# Edits to a minibinder against SecB

The target was the preprotein translocase subunit SecB from Gammaproteobacteria.

Target sequence: MKIQLKSNKVLFLQFFPIDHDVEVSEVEIKNQDHFSFDLEVSFPTQKNHKLFTVTTQATLAQKDQYLLQIIFSSEFETNKIIDTKFKASKFPYINAPAIAYPFFRATIATILINSGWEPYYLPSVNFEKLYNEKIGV

Starting binder: QVEIYIIEAANEGHAYVVMRLFEKFLREQLKGKYRIVEVSEAEIITIDGKRVLAQRFKTKNGVVHDGYIIIN

Computed backbone of the complex, before any changes:
Amino acid sequence: MKIQLKSNKVLFLQFFPIDHDVEVSEVEIKNQDHFSFDLEVSFPTQKNHKLFTVTTQATLAQKDQYLLQIIFSSEFETNKIIDTKFKASKFPYINAPAIAYPFFRATIATILINSGWEPYYLPSVNFEKLYNEKIGV
Amino acid sequence: QVEIYIIEAANEGHAYVVMRLFEKFLREQLKGKYRIVEVSEAEIITIDGKRVLAQRFKTKNGVVHDGYIIIN
């Protein structure tokens, strides 16, 4: 089974400066350094498909600078119809995330640089280790 | 007051993933009197001929955040 990255999309982006202690709206925003990351794999429900999606998200806040929240979608194509064996395999959970993550990381850095901020480079992730930890529950 | 969010997804399974990640963003951002206290069941509805996954997040102070994930 071979997989190929076909496209990347930013599905959601919220990005604004934070430089006040004052509540600005109906939303309470913490002015502190913060980073969170999550990743999910999803498959179409239709029969005889060769596409699946790795969705990544991050919240990045830098005290007195900005808040950035992003949802990013990476679409993959397989060379054979996706079956139960493939869905249970490491390909969608290790290989595909490892291919998608550098694009996600670069997208965040590019948004920050083009907006006049210092780039923030998300840490490297060992997706094989992360997957093995999940299955070793 | 109602805050409306519109996001696209490639399919139904993807839409549920996107909605879950969006809820995480809301809960990270909304604290104290703005915290989410009620979440509707996520449901698929039709708007202008398009399938849409919809979910409502209500805060303690009565502000509503509605997420709509358009299913391609």
């Amino acid at each position: 089974m071979k997989i190929q990255l076909k496209s990347n999309k930013v599905l959601f982006l919220q990005f604004f400066p934070i430089d006040h202690d004052v509540e600005v709206s109906e939303v309470e925003i913490k002015n502190q350094d913060h980073f969170s990351f999550d990743l999910e794999v999803s498959f179409p429900t239709q029969k005889n498909h060769k596409l699946f999606t790795v969705t990544t998200q991050a919240t990045l806040a830098q005290k007195d600078q900005y808040l950035l929240q992003i949802i990013f979608s990476s679409e993959f194509e397989t060379n054979k119809i996706i079956d139960t064996k493939f869905k249970a395999s490491k390909f969608p959970y290790i290989n595909a995330p490892a291919i998608a993550y550098p694009f996600f990381r670069a997208t965040i850095a590019t948004i920050l640089i083009n907006s006049g901020w210092e780039p923030y480079y998300l840490p490297s992730v060992n997706f094989e280790k992360l997957y093995n930890e999940k299955i070793g529950v | 007051q109602v805050e409306i969010y519109i996001i696209e997804a490639a399919n139904e399974g993807h839409a549920y993933v996107v909605m879950r990640l969006f809820e995480k963003f809301l809960r990270e951002q909304l604290k104290g009197k703005y915290r989410i206290v009620e979440v509707s069941e996520a449901e698929i509805i039709t708007i202008d001929g398009k399938r849409v996954l919809a979910q409502r997040f209500k805060t303690k102070n009565g502000v509503v955040h509605d997420g709509y994930i358009i299913i391609n």

All structures and binding effects described here were computed, and none should be taken as an experimental measurement.

## 1. Q1K, H14Y and Q29L

Together, Q1K, H14Y and Q29L were predicted to be severely damaging. Binder Q1 and Q29 had made little or no contact, whereas H14 had packed against target T53 and hydrogen-bonded to T55 and S73. Tyrosine may have been too large for that polar site, but the design could not be placed reliably and no edit was isolated.

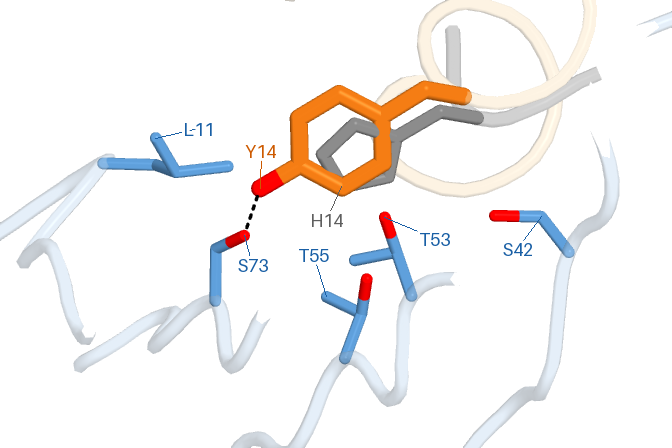
H14Y, with the old side chain in gray, the new one in orange and target residues including T53, T55 and S73 in blue. These views use one predicted model apiece and draw its polar contacts as dashes; the text follows the consensus of the predictions, so the two can differ.

## 2. R20Y, E28P and N61F

With R20Y, E28P and N61F, predicted affinity was lower. Y20 replaced a salt bridge to target E40 with packing, P28 lost the hydrogen bonds to target S36 and T59, and position 61 remained without a steady partner. Proline may also have strained the binder's first helix, although its share of the loss was not separated.

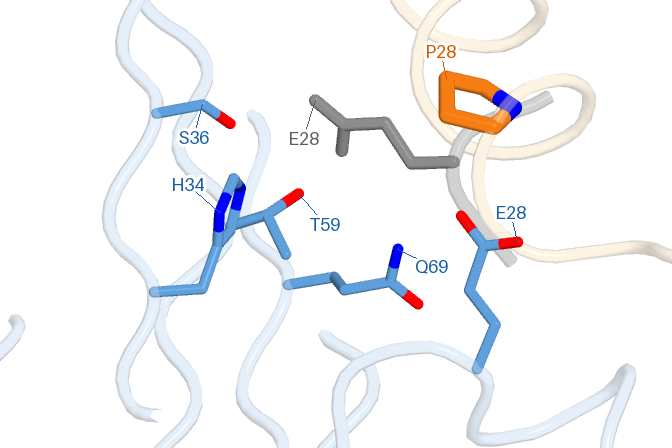
Binder edit E28P with target H34, S36, T59 and Q69.

## 3. Y34K

Y34K was predicted to be tolerated. The loop tyrosine had rested against target E26 and V27, while lysine only grazed E26, suggesting that this packing contributed little. The starting binder remained the current lead.

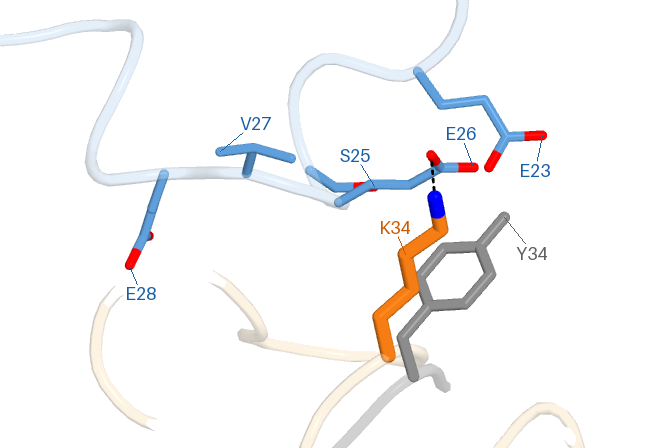
Y34K beside target E26 and V27.

## 4. E8F, R20D and L21Q

Combining E8F, R20D and L21Q gave much lower predicted affinity, and no dependable model of the complex emerged. Binder E8 had been peripheral, but R20 had paired with target E40, and L21 had lain across target D38, E40, T55, Q57 and I71. Losing that hydrophobic cover was a plausible cause, perhaps compounded by placing an acid near E40.

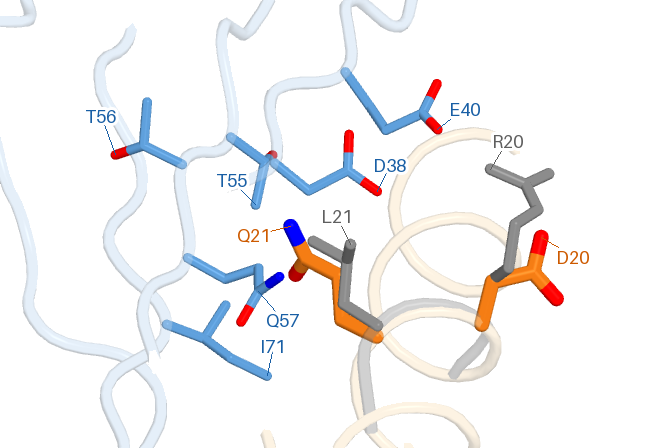
L21Q and R20D, overlaid on the earlier design's pose, with target D38, E40, T55, Q57 and I71.

## 5. N61F

On its own, N61F left predicted affinity essentially unchanged. Neither side chain at this loop position engaged the target steadily, which pointed to the other edits as the source of the loss in design 2.

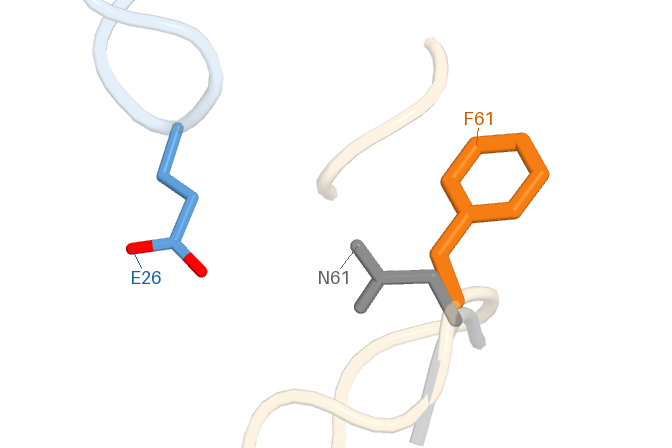
N61F with target E26.

## 6. F25M

F25M was predicted to be advantageous, and this design became the current lead. Methionine kept the packing against target F12, Q57 and Q69, gave up that against A58, I70 and I71, and gained a backbone hydrogen bond to Q69. A flexible hydrophobic chain may have let the helix settle more comfortably on the target's strands than a rigid ring did.

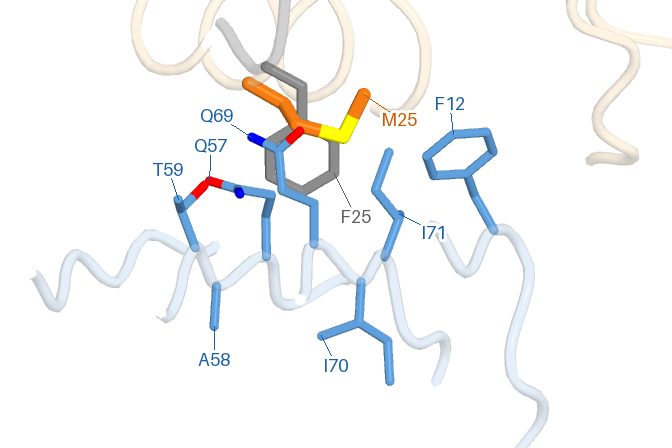
F25M among target F12, Q57, Q69 and I71.

## 7. E8D, F22Y and V63S

The set E8D, F22Y and V63S lowered predicted affinity. Before and after, position 8 only brushed target L11, position 22 only brushed target F12 and I71, and position 63 had no steady contact. Binder K24 traded its salt bridge to target D38 for packing and a hydrogen bond to target Q57, but the contacts did not clearly explain the loss.

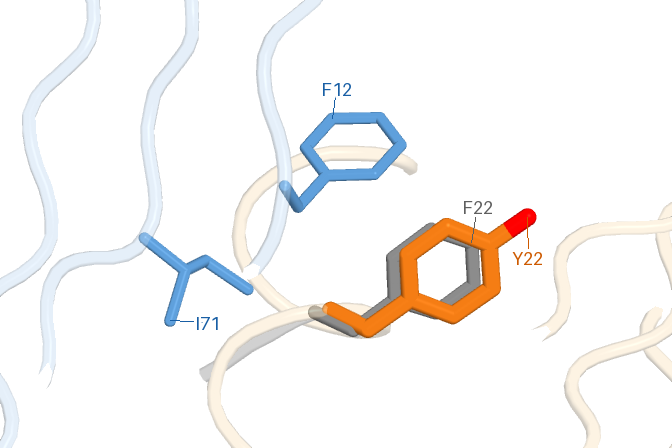
F22Y with target F12 and I71.

## 8. E3I

Predicted affinity was about the same with E3I. Isoleucine reached target E26, where glutamate had lacked a steady partner. Binder K24 rearranged as in design 7, so losing its salt bridge was not necessarily costly.

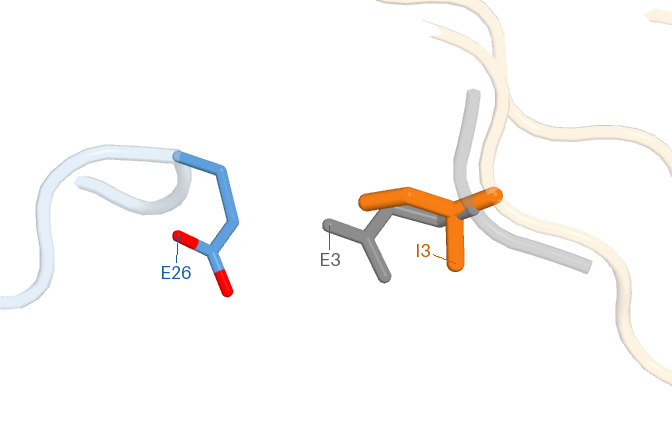
E3I beside target E26.

## 9. E3D

E3D was predicted to be neutral. Neither acid held a lasting contact with the target, consistent with position 3 contributing little to the interface.

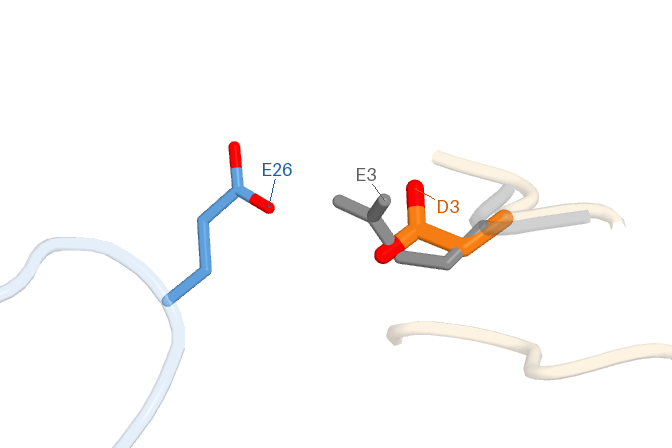
E3D with target E26.

## 10. K24R

K24R made no appreciable difference to predicted affinity. Lysine had formed a salt bridge with target D38, and arginine bridged both D38 and E40. Surface charge pairs compete with water, which may explain why the added one brought no benefit.

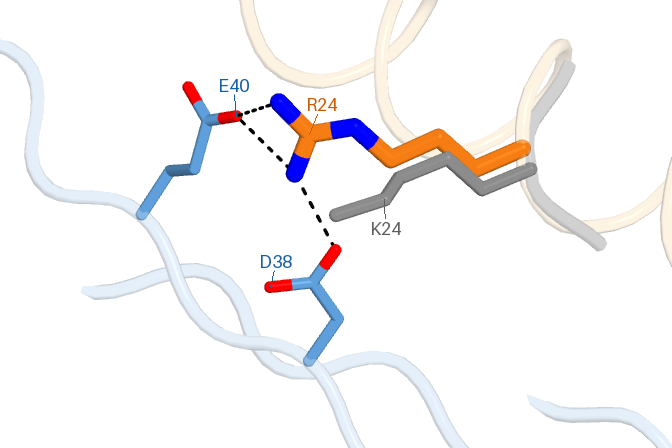
K24R with target D38 and E40.

## 11. L21N

Predicted affinity was far lower with L21N. Leucine had covered target D38, E40, T55 and Q57, whereas asparagine reached only Q57 and I71. This single edit suggested that the patch needed a hydrophobic partner, since even charged and polar side chains offer carbon atoms to pack against.

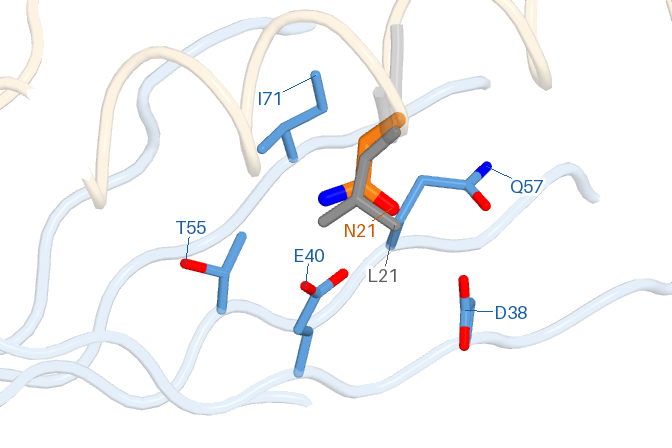
L21N with target D38, E40, T55, Q57 and I71.

## 12. V17Y

V17Y was predicted to be damaging. Tyrosine retained valine's contacts with target E40 and T55 and added a hydrogen bond to D38. However, binder L21 lost target E40 and T55, and binder H14 lost target T53, suggesting that the large ring displaced its neighbors.

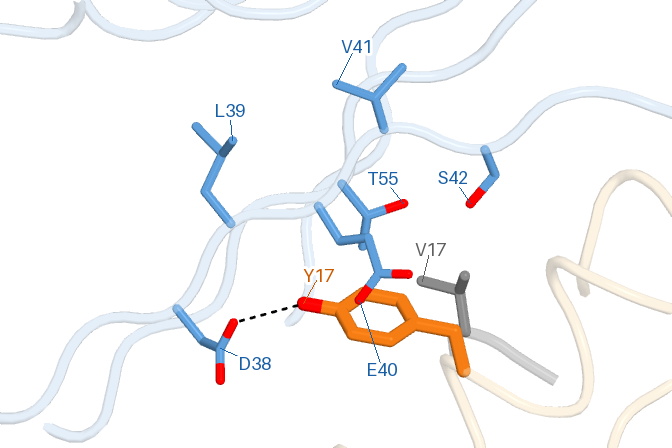
V17Y with target D38, E40 and T55.

## 13. Y34H

With Y34H, predicted affinity held steady. Histidine lost the hydrogen bond to target E23 and lay against S25 and E26, another sign that this binder loop position accepted varied side chains.

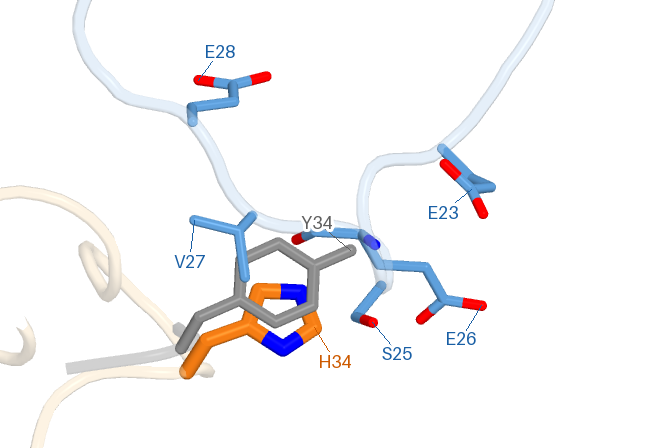
Y34H with target E23, S25 and E26.

## 14. R20E

The charge reversal R20E was predicted to be tolerated. In the current lead, arginine made only marginal contact with target E40. Glutamate put a like charge nearby without evident cost, so the starting salt bridge was probably dispensable.

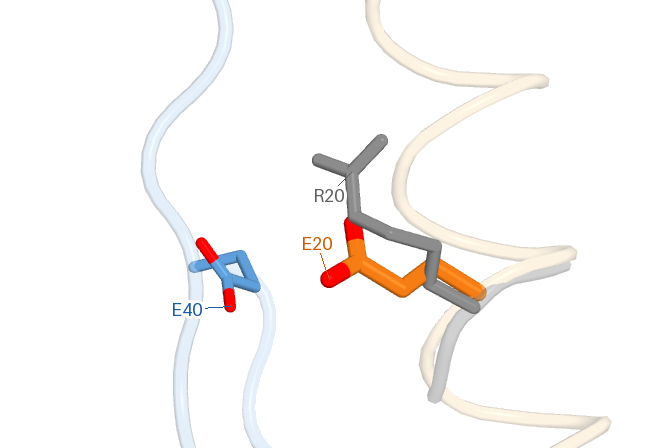
R20E beside target E40.

## 15. L21F

L21F gave higher predicted affinity and joined F25M in the current lead. Phenylalanine kept target D38, T55 and Q57, lost E40, and added the hydrophobic L39 and I71. Binder K24 also exchanged its salt bridge for hydrogen bonds to target S36 and Q57. Broader nonpolar coverage would explain both this gain and the loss with asparagine.

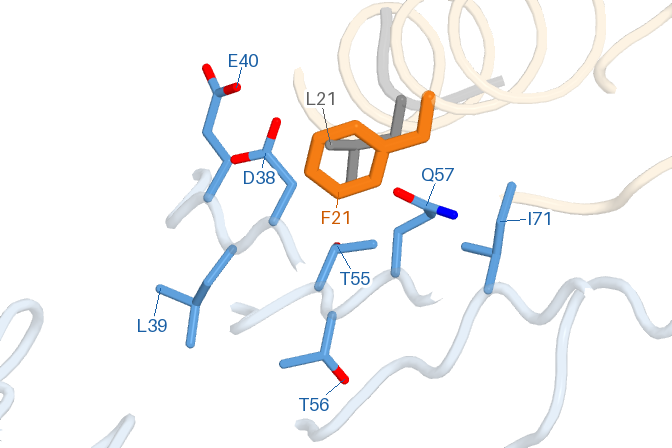
L21F among target D38, L39, T55, Q57 and I71.

## 16. K24L

Predicted affinity was lower after K24L. Leucine could not reproduce lysine's hydrogen bonds to target S36 and Q57 and scarcely reached D38 or Q57, while binder E28 lost its packing against target T59. Given the earlier tolerance of arginine, the site appeared to favor a long side chain able to donate hydrogen bonds.

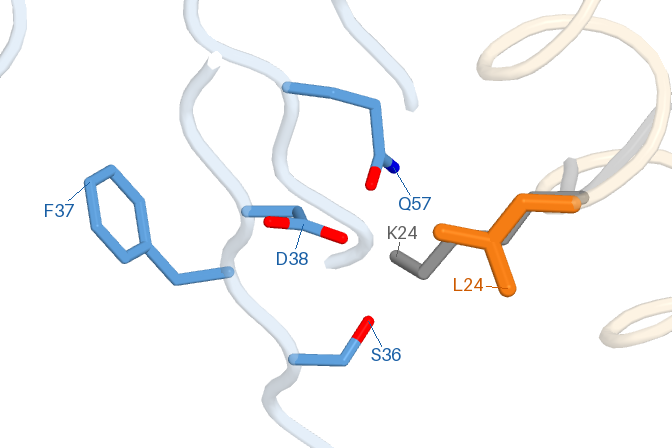
K24L with target S36, D38 and Q57.

## 17. G13H, H14Q and Q29S

G13H, H14Q and Q29S were jointly predicted to be advantageous, and all entered the current lead. Where glycine had hardly met target S42, H13 packed against it and hydrogen-bonded to the backbone of target F43. Binder Q14 preserved histidine's contacts with target T53, T55 and S73.

Binder Q29 had hydrogen-bonded to target Q14, packed against target V27 and L67, and paired backbones with target E28. S29 instead lay against target I29 and paired backbones with K30. Either end of the helix could have supplied the gain, as no edit was tested alone.

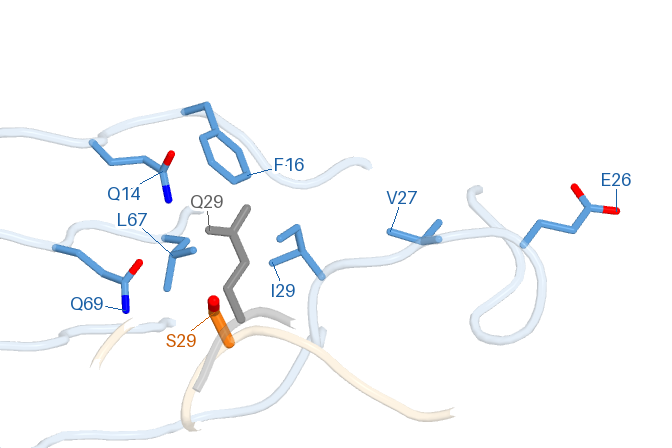
Q29S with target Q14, V27, I29 and L67.

## 18. Y34S

Y34S had little effect on predicted affinity and was not carried forward. Serine kept the contact with target E28, adding a hydrogen bond to its backbone and packing against target V27. The aromatic ring again seemed unnecessary.

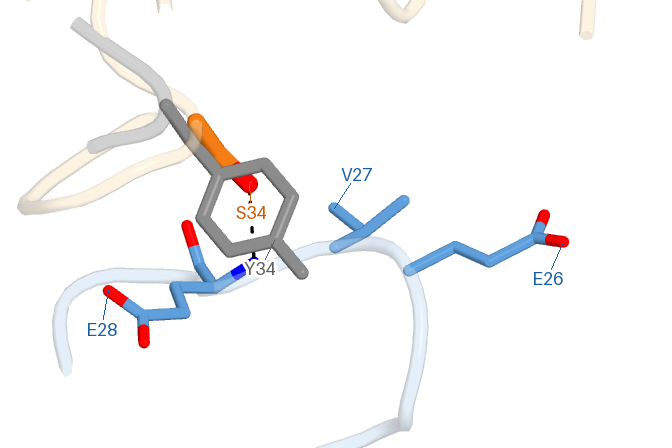
Y34S beside target E26, V27 and E28.

## 19. N11D, F21L and Y34N

The combination of N11D, F21L and Y34N was predicted to be damaging. Position 11 still touched target P44, and position 34 shifted from target E28 to E26. Leucine at 21 lost the ring's contacts with target L39, E40 and I71. Reversing the edit from design 15 was the likeliest cause, although the other edits may have contributed.

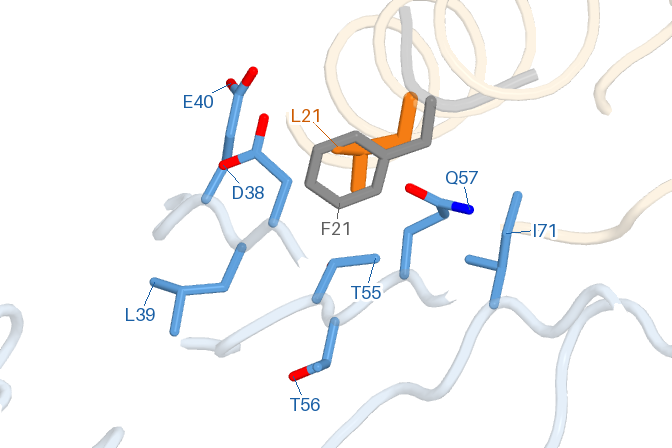
F21L with target D38, L39, E40, T55, Q57 and I71.

## The final design and what the predictions favored

Design 17 was the best overall, carrying G13H, H14Q, L21F, F25M and Q29S. Its interface was modelled with confidence, and its predicted affinity was much higher than that of the starting binder.

Final binder: QVEIYIIEAANEHQAYVVMRFFEKMLRESLKGKYRIVEVSEAEIITIDGKRVLAQRFKTKNGVVHDGYIIIN

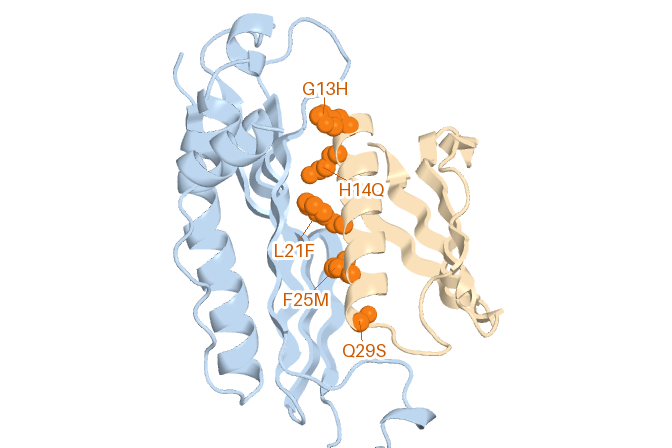
The final complex, with the target in pale blue, the binder in pale orange and side chains that differ from the start as orange spheres.

The predictions favored a helix laid across SecB's strands, with a hydrophobic center at binder positions 21 and 25. Phenylalanine suited position 21, over target L39, T55, Q57 and I71, while flexible methionine suited position 25, beside target F12 and Q69. Compact valine was preferred to tyrosine at position 17.

Polar side chains flanked this center: glutamine or histidine at 14 for target T55 and S73, lysine or arginine at 24 near target D38 and Q57, and glutamate at 28 for target S36 and T59. Binder H13 and S29 engaged target loops, although positions 13, 14, 28 and 29 were only edited in combinations. Binder Y5 and I7 packed at target F12, and binder K31 against the target loop from V27 to K30, but these were never varied.

The predictions argued most clearly against a small polar residue at 21, and also against a bulky ring at 17 and leucine at 24. Tyrosine at 14 and proline at 28 were suspect on weaker evidence. Positions 3, 20, 34 and 61 tolerated the single edits tried, and extra contacts alone did not guarantee higher predicted affinity.